The target is ribonuclease K6 from Saimiri sciureus: IPKHLTKARWFEIQHIRPSPLQCNRAMNGINNYTQHCKPQNTFLHDSFQNVAAVCDLLSITCKNGYHNCHQSLKPVNMTDCRLTSGSYPQCRYSTAAQYKLFIIACEPPQKSDPPYNLVPVHLDSIL

The starting antibody Fv (chains H: and L:, each numbered sequentially; target residues carry no prefix) is: VH: QVQLVQSGAEVKKPGASVKVSCKAFGYTFTKHEMHWVRQAPGQGLEWVGWINGNNGETNYAQKFQGRVTMTRDTSISTAYMELSRLRSDDTAVYYCARSSRGPYMIDIWGQGTMVTVSS VL: DIQMTQSPSSVSASVGDRVTIACRASESIDRFLNWYQQRPGKAPQLLIYAADYLHSGVPSRFSGSGSGTDFTLTINSLQPEDFATYYCQQFGGTTRTFGGGTKLEIK

The predicted pose of the binder on its target:
Amino acid sequence: IPKHLTKARWFEIQHIRPSPLQCNRAMNGINNYTQHCKPQNTFLHDSFQNVAAVCDLLSITCKNGYHNCHQSLKPVNMTDCRLTSGSYPQCRYSTAAQYKLFIIACEPPQKSDPPYNLVPVHLDSIL
Amino acid sequence: QVQLVQSGAEVKKPGASVKVSCKAFGYTFTKHEMHWVRQAPGQGLEWVGWINGNNGETNYAQKFQGRVTMTRDTSISTAYMELSRLRSDDTAVYYCARSSRGPYMIDIWGQGTMVTVSS
Amino acid sequence: DIQMTQSPSSVSASVGDRVTIACRASESIDRFLNWYQQRPGKAPQLLIYAADYLHSGVPSRFSGSGSGTDFTLTINSLQPEDFATYYCQQFGGTTRTFGGGTKLEIK
Repeated sequence: IPKHLTKARWFEIQHIRPSPLQCNRAMNGINNYTQHCKPQNTFLHDSFQNVAAVCDLLSITCKNGYHNCHQSLKPVNMTDCRLTSGSYPQCRYSTAAQYKLFIIACEPPQKSDPPYNLVPVHLDSIL
Repeated sequence: QVQLVQSGAEVKKPGASVKVSCKAFGYTFTKHEMHWVRQAPGQGLEWVGWINGNNGETNYAQKFQGRVTMTRDTSISTAYMELSRLRSDDTAVYYCARSSRGPYMIDIWGQGTMVTVSS
Repeated sequence: DIQMTQSPSSVSASVGDRVTIACRASESIDRFLNWYQQRPGKAPQLLIYAADYLHSGVPSRFSGSGSGTDFTLTINSLQPEDFATYYCQQFGGTTRTFGGGTKLEIK
């Protein structure tokens, strides 16, 4: 997690983009923090508030065995970005639109996070 | 108002089993986990495990694996804890307690059920 | 299961005193620790969740701090109703574990 970011803020930077996008441009916002080309990333086309509301749904088991995951009720538009060539800073990605359910891990907010009961911190899976 | 009401006190012999009930009021039972915590006389709190109110998934403390079974009946908003092969050091008050903010915050406790195991 | 070590096991103090209670986890639990108060003959009550969030209705003289393995509950200007037993409880792993408790007694 990049310096000075909360888990929830880093989740938002990586996974929240309200409008459809082109991956080569959008992935710069992530890769600039980490200074390498992330191999794969999914952007959810919804607001942080709507995605965070999924944390209020029933908890389910995550891939790692923890019980803090929550599945969306409805599919959302999303973009799958996959690295095809290049090295940082010239990372090149394929762009694929999808319409799927998602599973997120949620935790109590950190002090600088929005004052929700729980906030998203990890994108566990796409269904 | 949110409330947990437990079954009455039990006296058991060593080797028997006990089943304690916990009925939930004032909230949607299937949206929360129910924890069980015990306290021997004059001793501290000891977590026994939890059950997911909706799907019945359980997680037990290592000490109780193989002796405890947690169940629930969603139609009557009731959780159960059964402890088998009782011994004298199982004498304790057994609490049910709801978690909120997902599985993290145990916020509402039942009144406790005294279970006495004596020869 | 993650082990929780709580100290001291008991403390005597006077009304108006400042008291600090420590809790240590056997491995890092980030900030995923709760504090409970239990008065004699009563069920426990939540005081603080996630290390430093004061639960609704809890007086501001209570505060929590810490992360990783070391955590502290502080009670400023003790009141008569604060004489009770205090427990920490971790939720950083897949199970839950309480500390052994700290009994706060009137001097």

All structures and binding outcomes described here are computed predictions, not measurements.

## Mutant 1: three loops

With H:p.Arg101Pro/L:p.Asp30Arg/L:p.Tyr53Arg, predicted binding is stronger, and this mutant becomes the reference. L:Asp30 pairs with Lys7 but lies near the like-charged Glu107; L:Arg30 instead forms a salt bridge with Glu107, hydrogen-bonds to Asn68 and rests against Tyr66. The pose shifts, H:Pro101 gives up a bond to the Asn117 backbone, and L:Arg53 lies against Pro109. Better charge matching may contribute, but no mutation is isolated.

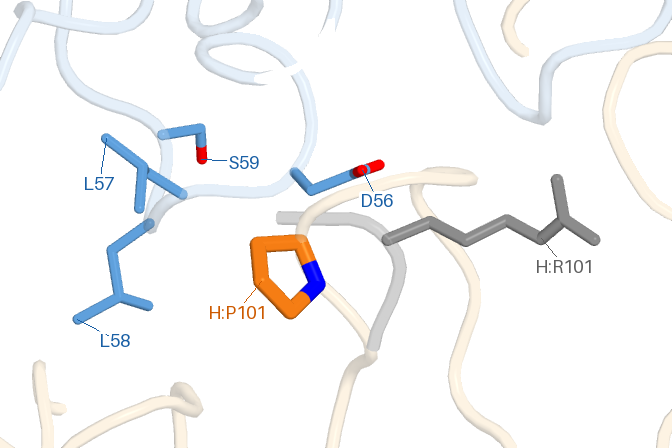
H:p.Arg101Pro near Asp56 to Ser59, with the old binder overlaid on the new pose (old side chain gray, new orange, target blue). Each close-up shows one of several predicted models, with close polar atoms joined by dashes; the text follows the consensus of the predictions, so the two can differ.

## Mutant 2: the CDR-H1 glutamate

H:p.Glu33Ser is predicted to weaken binding greatly, so the reference stands. H:Glu33 hydrogen-bonds to His67, and the mutant has no reliable pose. Serine is probably too short to reach the imidazole.

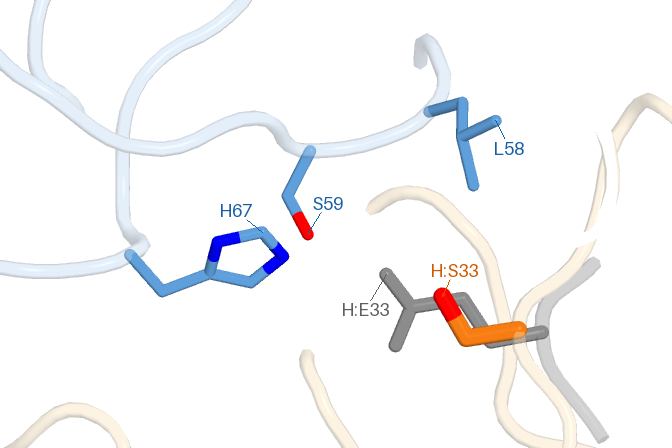
H:p.Glu33Ser beside Leu58, Ser59 and His67.

## Mutant 3: size and polarity

H:p.Trp50Asn/L:p.Arg31Leu/L:p.Ala50Val is expected to hurt badly and is discarded. In the reference, H:Trp50 lies against His67, L:Arg31 bonds to the Pro108 backbone, and L:Ala50 touches Pro108. No convincing complex emerges, and the three effects cannot be separated.

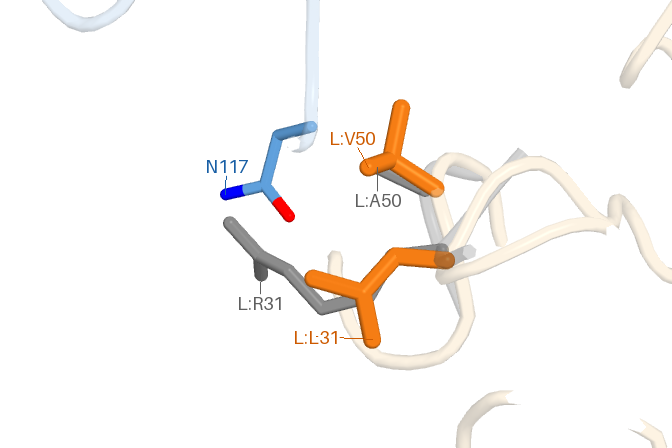
L:p.Arg31Leu/L:p.Ala50Val with Asn117, the old binder overlaid on the new pose.

## Mutant 4: a hydroxyl in CDR-H3

For H:p.Tyr104Phe, predicted binding is much weaker, and tyrosine stays. H:Tyr104 hydrogen-bonds to His70 and the Asn68 backbone while contacting Leu118. Phenylalanine keeps the ring yet yields no dependable pose, which suggests that the hydroxyl anchors this loop.

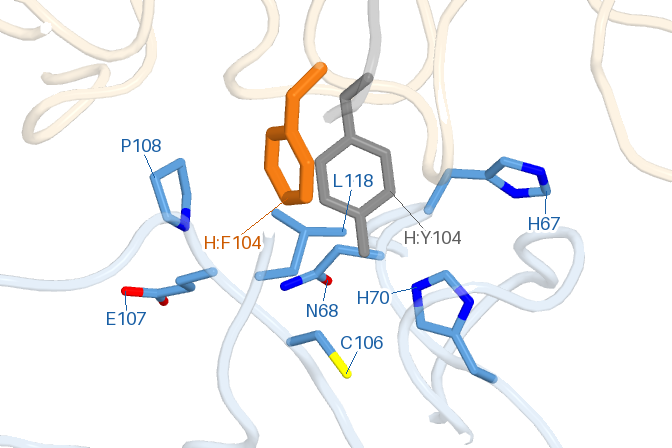
H:p.Tyr104Phe among Asn68, His70, Cys106 and Leu118.

## Mutant 5: L:Arg31

L:p.Arg31Asn is predicted to be very harmful and is dropped. The antibody can no longer be placed with confidence. Asparagine can donate hydrogen bonds, but it probably lacks the reach that takes arginine to the Pro108 backbone.

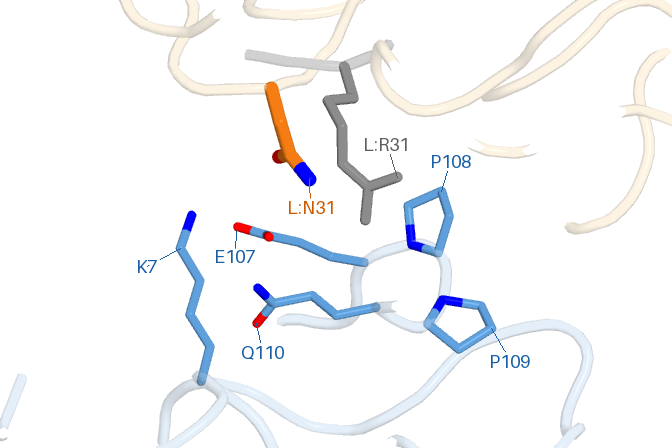
L:p.Arg31Asn near Lys7 and Glu107 to Gln110.

## Mutant 6: a glycine in CDR-L3

L:p.Gly93Lys is expected to help and joins the reference. Glycine only grazes Tyr66 and His67, whereas lysine lies along Tyr66 and bonds to the Asn64 backbone. A long aliphatic stem with a polar tip appears to suit this target loop. Nearby, L:Thr94 gains contacts with Thr61 and His67.

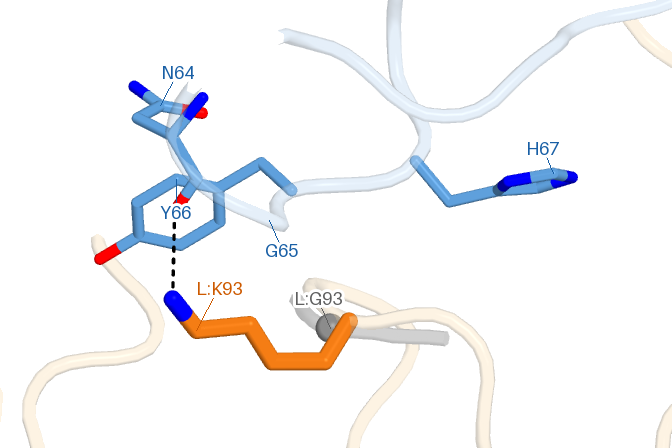
L:p.Gly93Lys beside Asn64 to His67.

## Mutant 7: L:Arg96

Predicted binding is far weaker with L:p.Arg96Phe, leaving the reference unchanged. L:Arg96 merely brushes His67, yet the mutant finds no trustworthy pose. So slight a contact does not explain the loss.

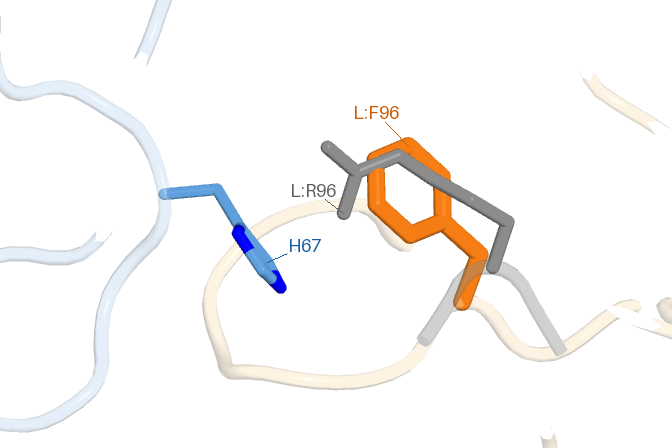
L:p.Arg96Phe next to His67.

## Mutant 8: both third loops

H:p.Tyr104Ser/L:p.Gly92Gln is predicted, with some doubt, to weaken binding and is not kept. H:Ser104 loses the tyrosine's contacts with Asn68, His70 and Leu118. L:Gln92 preserves the main-chain bond to His67 and adds contact with Tyr66. New backbone bonds from H:Gly102 to Asp56 and Leu57 may partly compensate for the missing tyrosine.

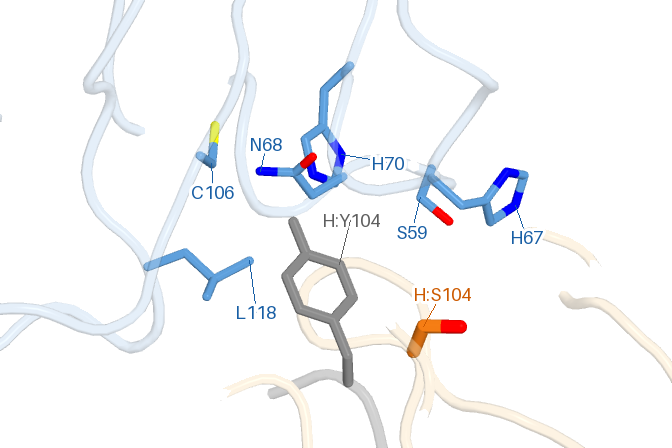
H:p.Tyr104Ser among Ser59, Asn68, His70 and Leu118.

## Mutant 9: two basic residues

L:p.Arg53Tyr/L:p.Lys93Arg is expected to hurt severely, and the reference holds. L:Arg53 and L:Lys93 bond to the backbone at Pro109 and Asn64, respectively. Their replacements give no credible complex, and either or both could be responsible.

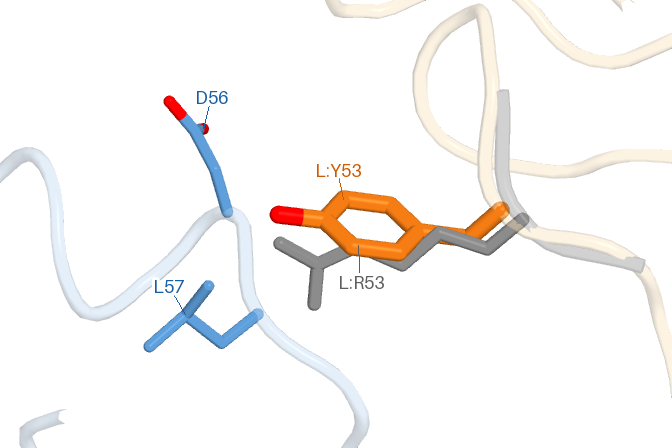
L:p.Arg53Tyr with Asp56 and Leu57, the old binder overlaid on the new pose.

## Mutant 10: charge in CDR-L1

The reversion L:p.Arg30Asp is predicted to weaken binding sharply, so arginine remains. L:Arg30 touches Tyr66 and pairs with Glu107; with aspartate, the pose becomes uncertain. Repulsion from Glu107 is a plausible cause, despite the nearby Lys7.

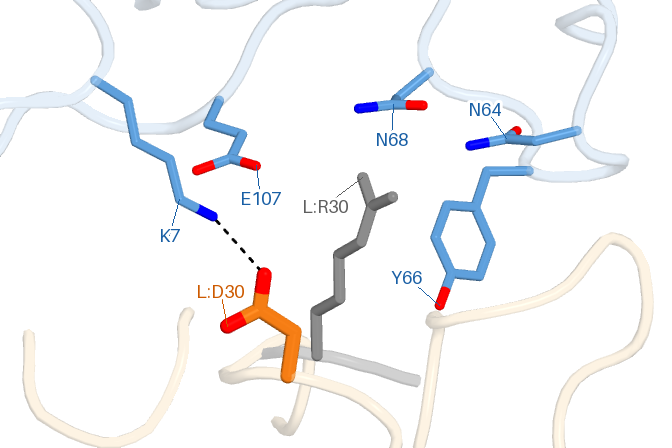
L:p.Arg30Asp among Lys7, Tyr66, Asn68 and Glu107.

## Mutant 11: a ring in CDR-H2

H:p.Asn52Tyr is predicted to be harmless but brings no gain, and it is not adopted. Tyrosine makes fuller contact with Leu58 than asparagine does. Meanwhile His67 loses its bond to H:Glu33 and its packing with H:Trp50, so the changes may cancel.

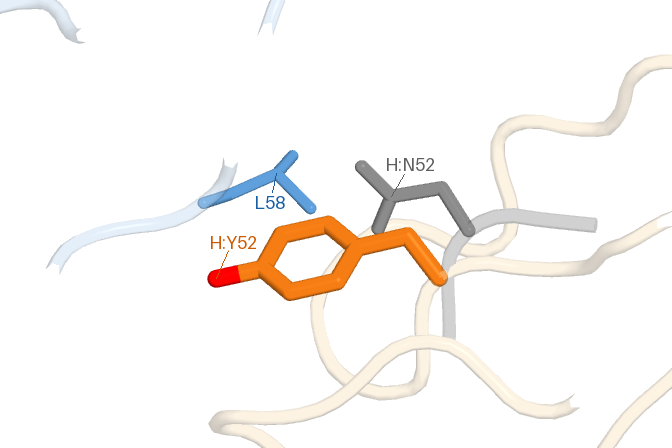
H:p.Asn52Tyr beside Leu58.

## Mutant 12: a ring in CDR-L2

L:p.Ala50Trp is predicted to strengthen binding and is carried forward. Alanine scarcely reaches Pro108, while tryptophan lies against both Glu107 and Pro108. The broad indole probably covers surface that a methyl group leaves exposed.

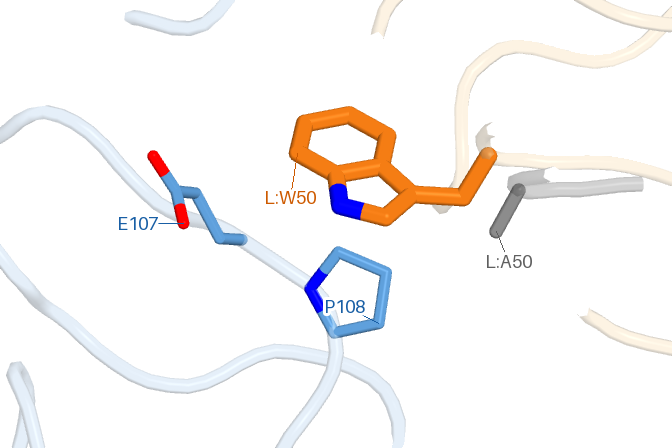
L:p.Ala50Trp beside Glu107 and Pro108.

## Mutant 13: phenylalanines in CDR-L3

L:p.Phe91Ala/L:p.Arg96Phe is predicted to be helpful and becomes the reference. Neither new residue holds a steady target contact. Elsewhere, L:Arg30 regains its intermittent salt bridge to Glu107, while L:Lys93 loses Asn64 and Gly65. Given the outcome of L:p.Arg96Phe alone, removing one ring may make room for the other, although the background now also includes L:Trp50.

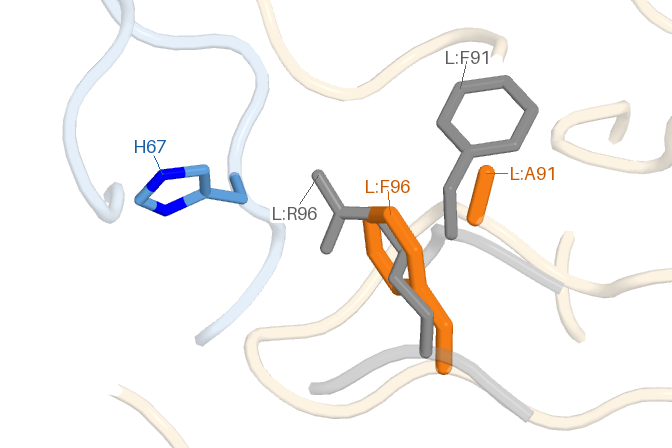
L:p.Phe91Ala/L:p.Arg96Phe with His67.

## Mutant 14: two alanines and a proline

With H:p.Met105Ala/L:p.Trp50Ala/L:p.Thr95Pro, predicted binding is about the same, and the reference is retained. L:Ala50 keeps Pro108 but loses Glu107, and the other two positions make no lasting target contact. New packing, including L:Lys93 on Gly65 and L:Phe96 on His67, may offset the missing indole.

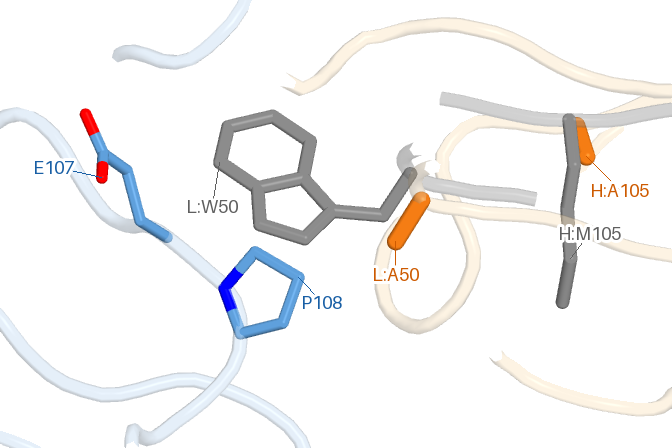
H:p.Met105Ala/L:p.Trp50Ala with Glu107 and Pro108.

## Mutant 15: across the light chain

L:p.Arg30Asp/L:p.Trp50Ala/L:p.Lys93Met is expected to hurt greatly and is set aside. In a shifted pose, L:Asp30 pairs with Lys7 but sits close to Glu107. L:Ala50 loses contact with Glu107, while L:Met93 maintains packing on Tyr66. The result agrees with mutant 10, though all three mutations may contribute.

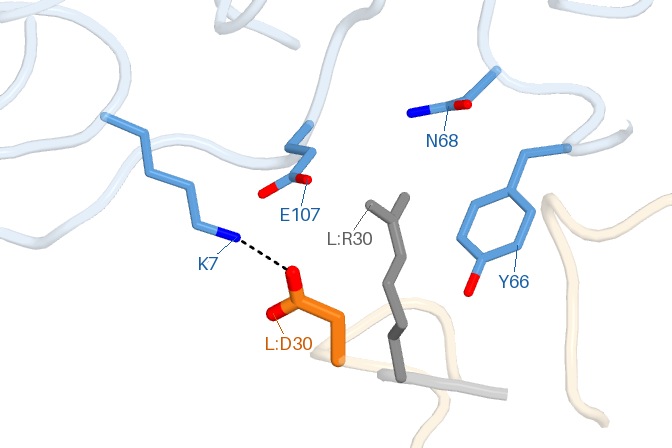
L:p.Arg30Asp near Lys7, Tyr66, Asn68 and Glu107.

## Mutant 16: β-branched residues

For H:p.Ile106Ala/L:p.Thr94Ser/L:p.Thr95Pro, predicted binding is stronger, giving a new reference. L:Ser94 loses the threonine's contact with Thr61, and none of the new residues engages the target steadily. However, L:Lys93 gains Gly65 and L:Phe96 gains His67. Both contacts also appear in mutant 14, hinting that the shared proline shapes CDR-L3, but its effect is never isolated.

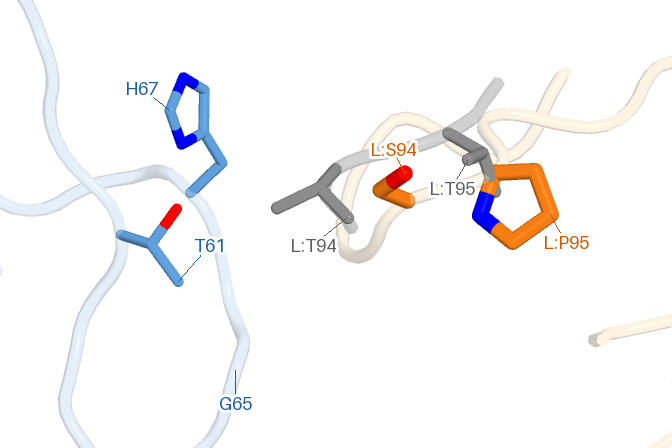
L:p.Thr94Ser/L:p.Thr95Pro near Thr61, Gly65 and His67.

## What the predictions favor

Mutant 16 is the best design overall, with far stronger predicted binding than the start: VH: QVQLVQSGAEVKKPGASVKVSCKAFGYTFTKHEMHWVRQAPGQGLEWVGWINGNNGETNYAQKFQGRVTMTRDTSISTAYMELSRLRSDDTAVYYCARSSPGPYMADIWGQGTMVTVSS VL: DIQMTQSPSSVSASVGDRVTIACRASESIRRFLNWYQQRPGKAPQLLIYWADRLHSGVPSRFSGSGSGTDFTLTINSLQPEDFATYYCQQAGKSPFTFGGGTKLEIK

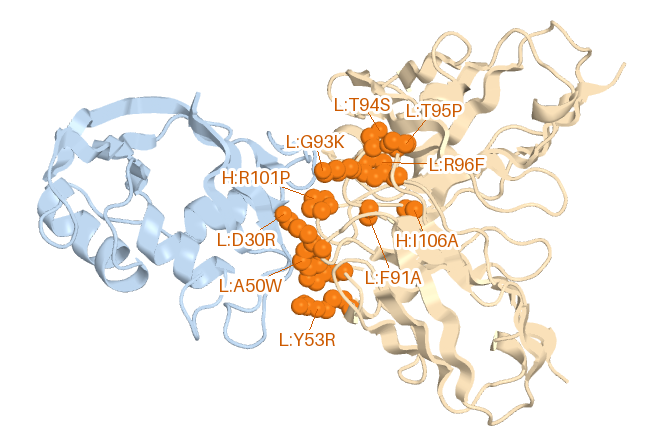
The final complex, with the target pale blue, the binder pale orange and side chains that differ from the start as orange spheres.

The predictions favor a binder that grips two target stretches, Gly65 to His70 and Glu107 to Pro109. On the first, they call for the hydroxyl-bearing ring of H:Tyr104 at Asn68 and His70. His67 takes hydrogen bonds from acidic H:Glu33 and the L:Gly92 backbone, with aromatic packing from H:Trp50 and L:Phe96. Tyr66 rests against L:Phe32 and the long side chain of L:Lys93.

On the second stretch, they favor a positive charge from L:Arg30 at Glu107 and a broad ring from L:Trp50 on Pro108, though that ring is dispensable in one combination. L:Arg53 supplies a long donor to the Pro109 backbone.

They disfavor an acid in place of L:Arg30, shortening H:Glu33 or L:Arg31, and removing the H:Tyr104 hydroxyl. L:Phe96 depends on context: it is predicted to be harmful when introduced alone, and is accepted only in designs that also carry L:Ala91.